# Mutating a nanobody against a C2 domain

The target is a eukaryotic C2 domain-containing protein, or possibly one domain of it: MTRGKLEVHIVEGKDIKDTDVIGKGDPYVELWLDNDSSKHKTDTRSGTATPVWDKFFHYFVNDNKVLNLRVLDEDVGADEEIGVAKISLDQVYKNEYIDQWVSLPDAKVSGTCNGQVRVILEFWPTS

The starting binder was a nanobody: EVQLVESGGGLVQPGGSLRLSCAASGFNFEYYFMSWVRQAPGKGLEWIGTIDTDGLAYYNPSLKSLVTISRDNSKNTLYLQMNSLRAEDTATYYCAAAFVFIYRGYLGNFPYWGQGTTVTVSS

Predicted structure:
Amino acid sequence: MTRGKLEVHIVEGKDIKDTDVIGKGDPYVELWLDNDSSKHKTDTRSGTATPVWDKFFHYFVNDNKVLNLRVLDEDVGADEEIGVAKISLDQVYKNEYIDQWVSLPDAKVSGTCNGQVRVILEFWPTS
Amino acid sequence: EVQLVESGGGLVQPGGSLRLSCAASGFNFEYYFMSWVRQAPGKGLEWIGTIDTDGLAYYNPSLKSLVTISRDNSKNTLYLQMNSLRAEDTATYYCAAAFVFIYRGYLGNFPYWGQGTTVTVSS
Repeated sequence: MTRGKLEVHIVEGKDIKDTDVIGKGDPYVELWLDNDSSKHKTDTRSGTATPVWDKFFHYFVNDNKVLNLRVLDEDVGADEEIGVAKISLDQVYKNEYIDQWVSLPDAKVSGTCNGQVRVILEFWPTS
Repeated sequence: EVQLVESGGGLVQPGGSLRLSCAASGFNFEYYFMSWVRQAPGKGLEWIGTIDTDGLAYYNPSLKSLVTISRDNSKNTLYLQMNSLRAEDTATYYCAAAFVFIYRGYLGNFPYWGQGTTVTVSS
């Protein structure tokens, strides 16, 4: 049984695909655990393929398996999905700290990566 | 050490069905995303599909009607059911495990691969 505090640090992105016709995209990150319906999100970083969000989120975990990240391009109408990354929590439960870049697969074009997001995970078991 | 061992390959006639298995050991199977990938002779890798930790599977759209991926976390086993097989489905079939989910065929994040099992579809 794995219980404790999980800190998720959404640090930055690189090579984030520009979905806008004019200029660079306006990316933000949406995140949640497992199949939770409540989602957290970063602020939007306007006009950049190298956003720095530097945002921290905290979860109480109890055998949660997956952290979901969804990167979107903010638009006047409907926001466009740039990509989704799902991260197994097993490694952070074992190592208590993970700093990694995760790739954002394209939703339509097989084998294509739409950028990367740097995520730092830290886990404190029940104290 | 992590091990992934595929089985169930062999010779099958066109129109036939085949079920492949992948036995996993050396890691907490239920916490990992599992995928099937195939490689036809002389061709590149082709992603078949990926199954989430709770059994929800995502498929290559061109193969979706022909395959079903399932997992049994209590047996640390991944399955691939293939139906209506054709000569073009002749390939080596690999299972792969990742701690980052592989969506829509991006193959760059598979740290663990099996040795593969060969399927030959021939009359």

Residues are numbered sequentially along each chain, not by an antibody scheme. All structures and effects on binding described here were computed, and none was measured.

The site centred on the target's strand residues K86, I87 and S88 and the helical D90 and Q91. In the nanobody's third binding loop, CDR3, F99 and F101 formed backbone hydrogen bonds with that strand, while Y103, R104 and Y106 reached the target's stretch from S103 to C113. CDR1 lay against target K65 and D90, and D52 in CDR2 formed a salt bridge with target K86.

Each mutant was built on and compared with the reference, meaning the best design up to that point.

## F101→P

F101→P, in CDR3, was predicted to impair binding and was dropped. Phenylalanine had rested on target K86 and hydrogen-bonded with it, backbone to backbone. The mutant could not be placed reliably. Proline lacks a backbone NH and restricts the chain, which may have disturbed the pairing in this version of the loop.

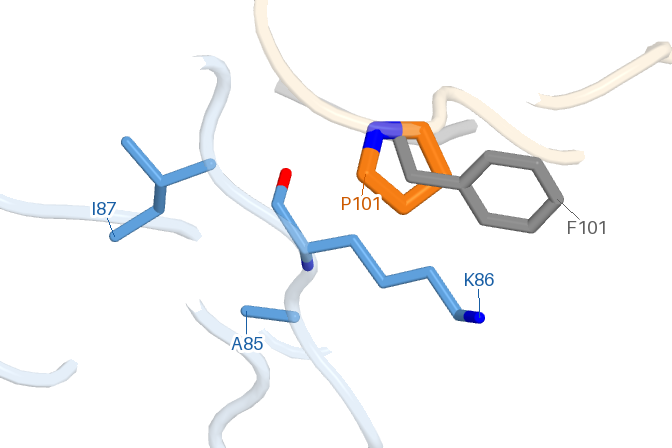
F101→P laid onto the reference pose near target A85, K86 and I87, with the old side chain gray, the new one orange and target residues blue. Each close-up shows one of several predicted models, with close polar atoms joined by dashes; a bond that most other predictions lack is treated as absent in the text.

## F33→L/D52→L/Y106→W

The triple mutant F33→L/D52→L/Y106→W scored below the reference. F33 in CDR1 had covered target V66 and K86 through S88, D52 had paired with target K86, and Y106 had leaned on target S103, G111 and C113. No dependable pose emerged. Leucine cannot form a salt bridge, but that loss could not be separated from the other changes.

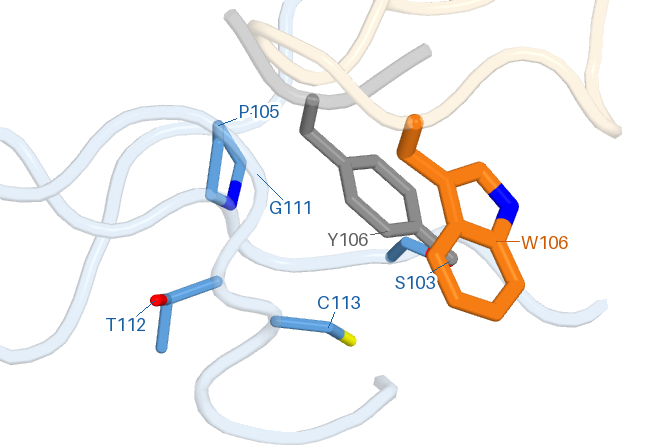
Y106→W beside target S103, P105 and G111 through C113.

## Y31→K/F99→D/R104→W

Together, Y31→K/F99→D/R104→W were predicted to impair binding. Y31 in CDR1 had touched target K65, D90 and Y93, F99 had met target S88 and Q91, and R104 had hydrogen-bonded to the backbone of target A107. Placing lysine near target K65 and aspartate near target D90 might have caused repulsion, though the mutant's pose was too uncertain to tell.

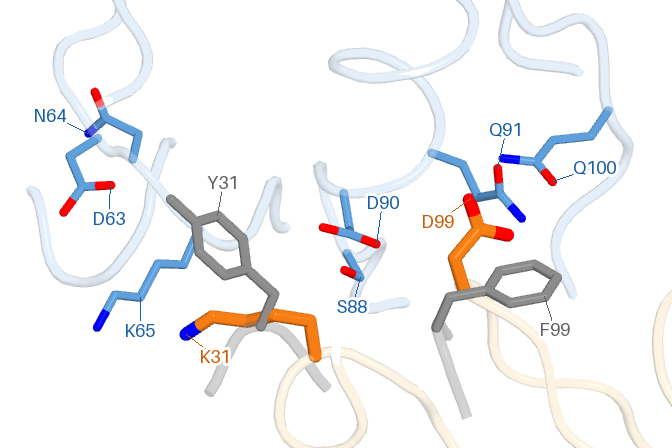
Y31→K and F99→D with target residues including K65, S88, D90 and Q91.

## T53→L/F101→P/Y103→F

T53→L/F101→P/Y103→F scored above the reference and replaced it. The nanobody shifted on the target. Residue 101 left target K86 and, as proline, settled against A85 and P105, with backbone hydrogen bonding to S103. Binder Y103 had touched only target P105, whereas phenylalanine, lacking the polar hydroxyl, also covered S103, G111, T112 and C113. L53 in CDR2 merely grazed target K65 and V66, as threonine had.

Elsewhere, binder D54 gained a salt bridge with target K86 and binder F99 reached target I98 and Q100, while Y31 and F33 in CDR1 lost some packing. Proline had been unfavorable alone, so its effect probably depended on the accompanying mutations, and none of the three could take sole credit.

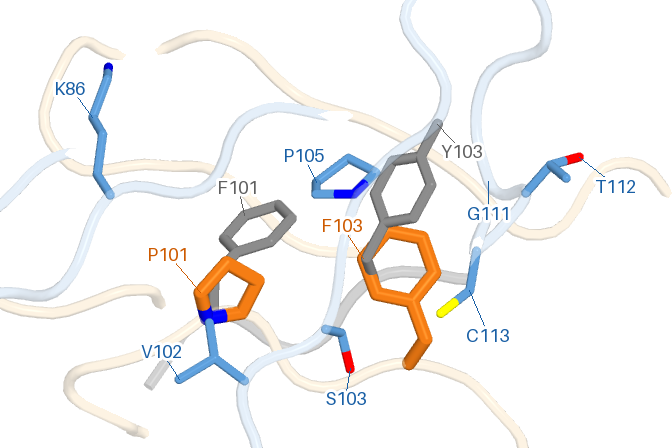
Y103→F and F101→P near target K86, S103, P105 and G111 through C113, with the earlier binder laid onto the mutant's pose.

## Y106→T

Y106→T was predicted to improve binding and was kept. In the shifted pose, this CDR3 tyrosine had hydrogen-bonded to target D15 and rested on Q116. Threonine only brushed target S103 and Q116, and binder P101 lost its hydrogen bonding to target S103. These losses did not explain the gain, although a smaller residue may have been easier to accommodate.

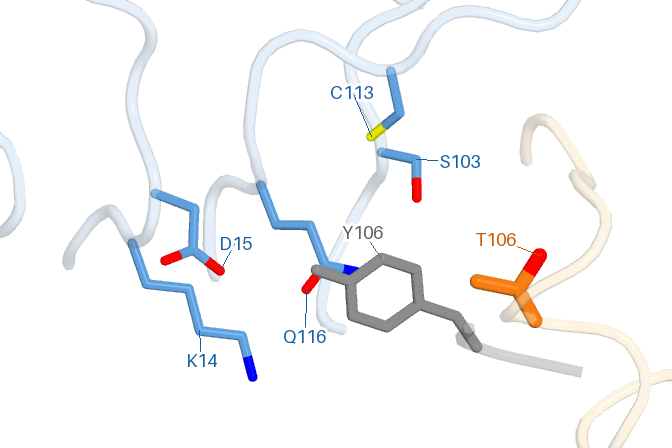
Y106→T near target D15, S103 and Q116.

## F27→K/D54→I/Y112→T

With F27→K/D54→I/Y112→T, the design scored far below the reference. F27 in CDR1 had hardly reached target D90, but D54 had held the salt bridge with target K86, and Y112 in CDR3 had hydrogen-bonded to target Q91. Losing those polar interactions was a plausible cause, with no trustworthy pose to confirm it.

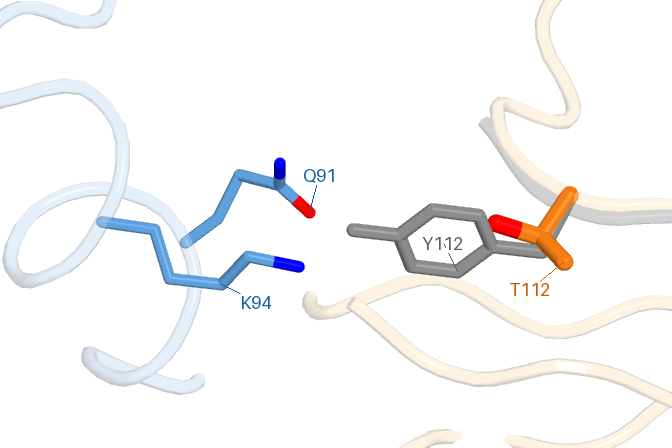
Y112→T laid onto the reference pose beside target Q91 and K94.

## L53→Q/F99→Q/V100→Q

L53→Q/F99→Q/V100→Q was predicted to impair binding severely. L53 had been peripheral, but F99 and V100 in CDR3 had together covered a largely hydrophobic patch including target I87, I98 and V102. The mutant had no clear placement. Polar glutamines may have suited that patch poorly, though no single mutation could be blamed.

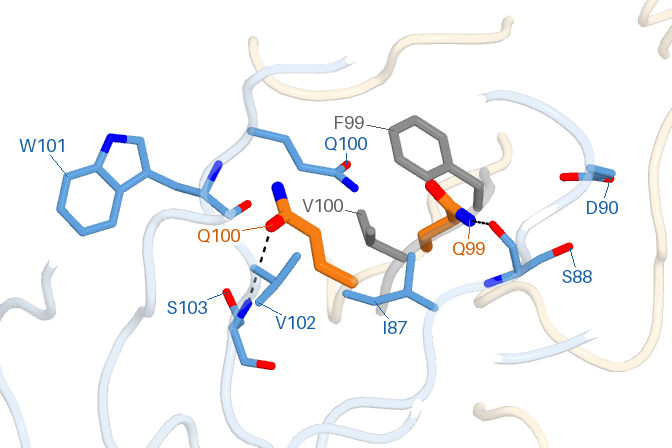
F99→Q and V100→Q with target residues including I87, S88, Q100 and V102.

## L53→Y/F103→T/P111→Q

L53→Y/F103→T/P111→Q scored about level with the reference and was not adopted. Y53 made fuller contact than leucine, lying against target V66 and K86, and Q111 in CDR3 pressed on target Q91, which proline had only skimmed. However, T103 kept just target C113 from the ring's broad footprint, and binder N28 lost its hydrogen bond to target D90. Gains and losses may have cancelled.

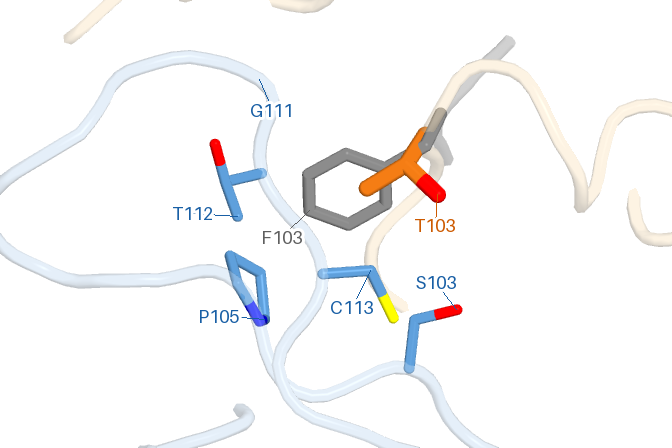
F103→T beside target S103, P105 and G111 through C113.

## Y32→H

Y32→H, in CDR1, left predicted binding essentially unchanged, so tyrosine stayed. Histidine still rested on target D90 but lacked tyrosine's hydrogen bonds to D90 and Q91. Those bonds apparently added little here, perhaps because water could replace them.

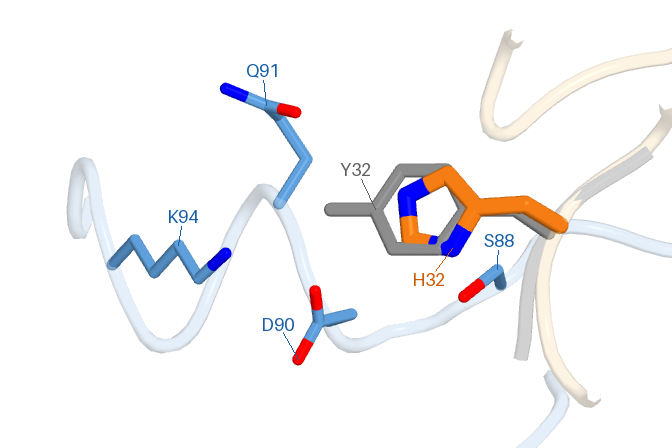
Y32→H near target S88, D90, Q91 and K94.

## L53→I

The L53→I mutant scored far below the reference. Leucine had made only glancing contact with target K65 and V66, yet its isomer left the nanobody without a reliable pose. The contacts did not explain so large an effect.

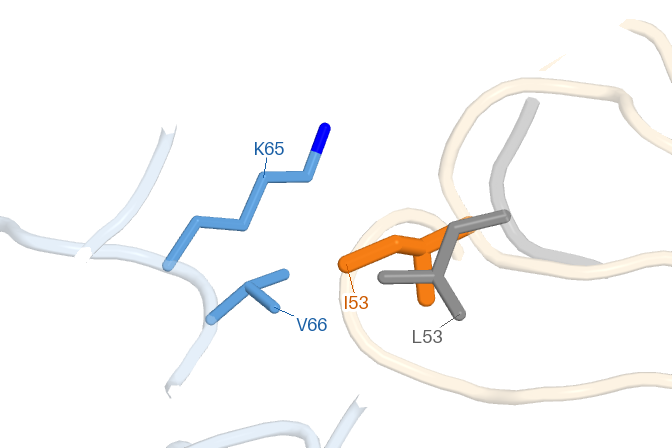
L53→I beside target K65 and V66.

## F99→T

F99→T was predicted to improve binding greatly, and this mutant became the reference. Threonine retained the backbone hydrogen bond with target S88 and the packing against S88 and Q91, while giving up the ring's contacts with I87, I98 and Q100. Meanwhile, binder L53 came to rest on target K86, and binder N109 gained a hydrogen bond to the backbone of target W101. Removing the bulky ring may have let the surrounding loops seat more closely.

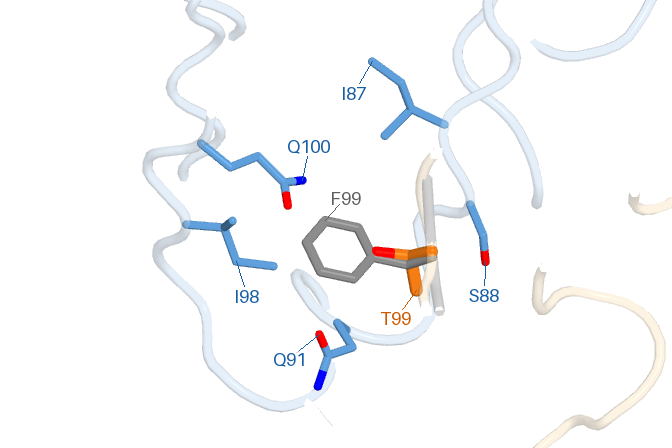
F99→T among target I87, S88, Q91, I98 and Q100.

## T99→A

Trimming the same position with T99→A gave a mutant that scored far below the reference. Alanine preserved threonine's contacts with target S88 and Q91, and the only loss was binder Y31's packing against target V66. That hardly accounted for the drop, though threonine's branched, polar side chain may have fitted the space better than a lone methyl group.

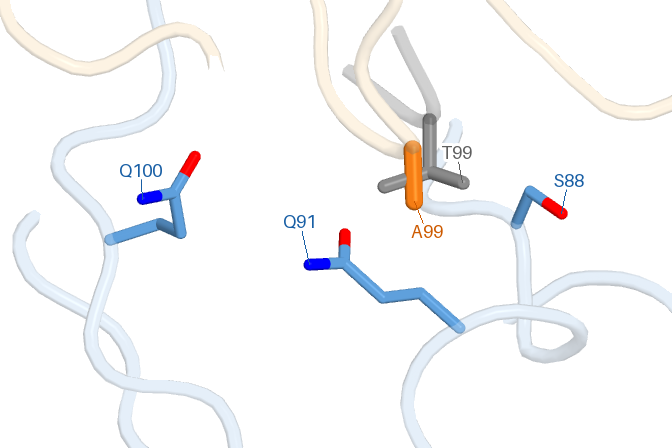
T99→A near target S88, Q91 and Q100.

## T106→D

T106→D scored above the reference and was carried forward. Where threonine had scarcely reached target S103 and Q116, aspartate hydrogen-bonded to both. A carboxylate is a good acceptor for serine and glutamine donors, which probably contributed to the gain. Binder Y32 also picked up a hydrogen bond to target Q91.

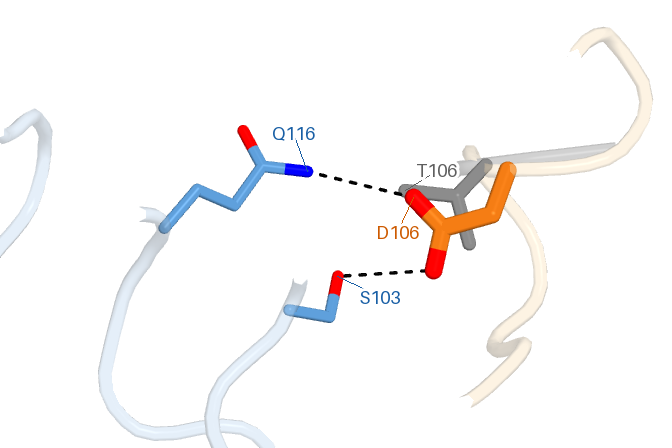
T106→D beside target S103 and Q116.

## G26→R/T99→H/F103→M

The combination G26→R/T99→H/F103→M was predicted to impair binding sharply. G26 in CDR1 had grazed target K94, and arginine found no lasting partner. M103 touched the same target residues as phenylalanine. H99 kept the backbone bond with target S88, lay against Q91 and I98, and hydrogen-bonded to Q100.

Binder Y59 gained a backbone hydrogen bond to target S110, but binder Y31, L53 and Y58 lost their packing against target V66, K86 and G111, respectively. A ring at position 99 may again have hindered seating, although this mutant did not isolate it.

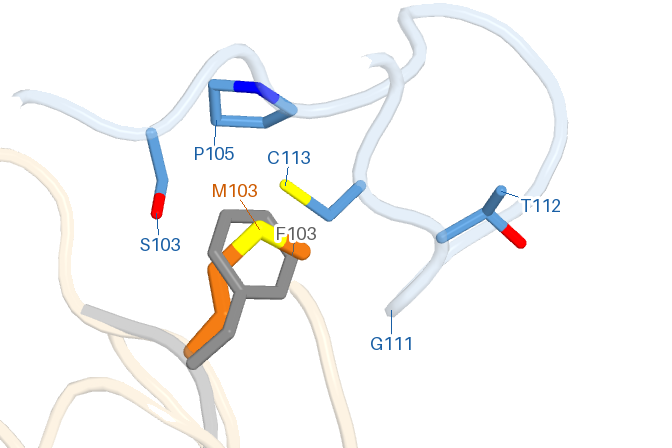
F103→M near target S103, P105 and G111 through C113.

## Y31→N

Y31→N scored on a par with the reference, which was retained. Asparagine gave up the ring's contacts with target K65 and V66 but kept the hydrogen bond from its backbone to target S88. The aromatic side chain therefore seemed dispensable.

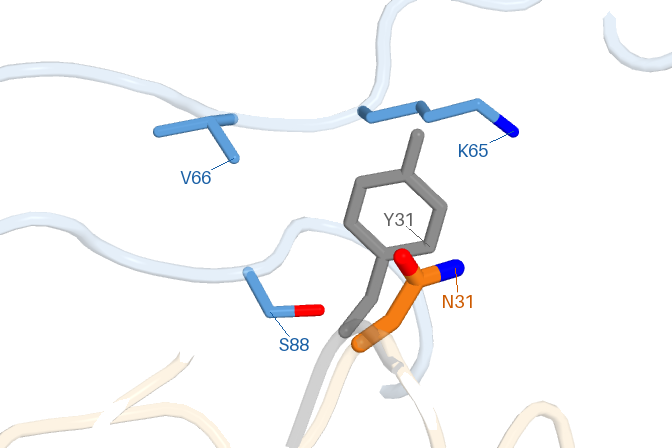
Y31→N beside target K65, V66 and S88.

## Y112→S

Y112→S was predicted to impair binding and was not kept. Tyrosine had both hydrogen-bonded to and leaned on target Q91, whereas serine made no persistent contact. Binder Y32 also lost its hold on that glutamine. Serine has a hydroxyl too, but probably lacked the reach to use it.

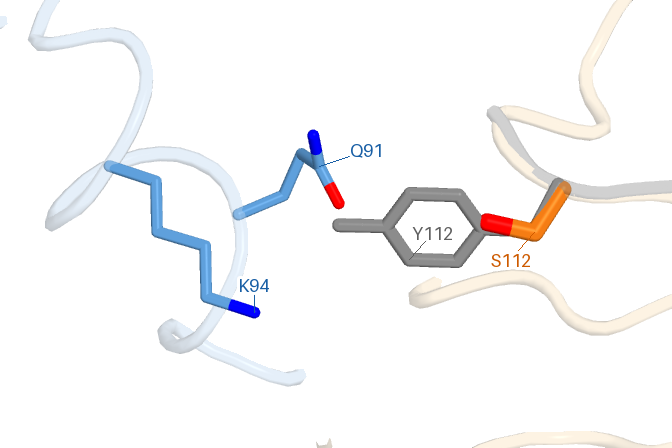
Y112→S near target Q91 and K94.

## T53→L/F99→T/F101→P/Y103→F/Y106→D

The best design overall carried these five mutations, scored far above the start and had a confidently modelled interface.

Its sequence was: EVQLVESGGGLVQPGGSLRLSCAASGFNFEYYFMSWVRQAPGKGLEWIGTIDLDGLAYYNPSLKSLVTISRDNSKNTLYLQMNSLRAEDTATYYCAAATVPIFRGDLGNFPYWGQGTTVTVSS

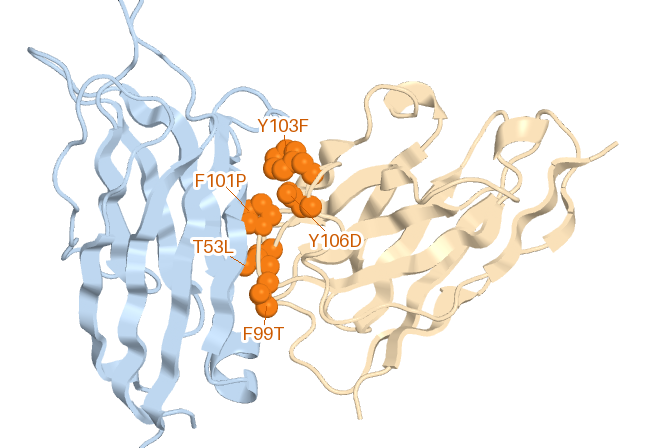
The whole final complex, with the target pale blue, the binder pale orange and the side chains that differ from the start as orange spheres.

## What this target wants from a binder

The predictions favored an interface carried mainly by CDR3. At binder position 99, whose backbone paired with target S88, threonine did far better than either phenylalanine or alanine. Beside it, nonpolar V100 and P101 covered target I87, V102, A85 and P105, and F103 spread over the target's G111 to C113 loop, although the support for these three came from contacts and combined mutations. Position 106 did best with a short hydrogen-bond acceptor, aspartate, facing target S103 and Q116. Position 112 favored tyrosine, long enough to reach target Q91.

In CDR2, the preferred design set leucine at 53 and an acid at 54 against target K86. CDR1 was more forgiving, accepting asparagine at 31 or histidine at 32.

The predictions argued against a ring or alanine at binder position 99, isoleucine at 53, serine at 112 and proline introduced alone at 101. More tentatively, they also disfavored removing the acid at 54 or putting glutamines over the target's hydrophobic patch.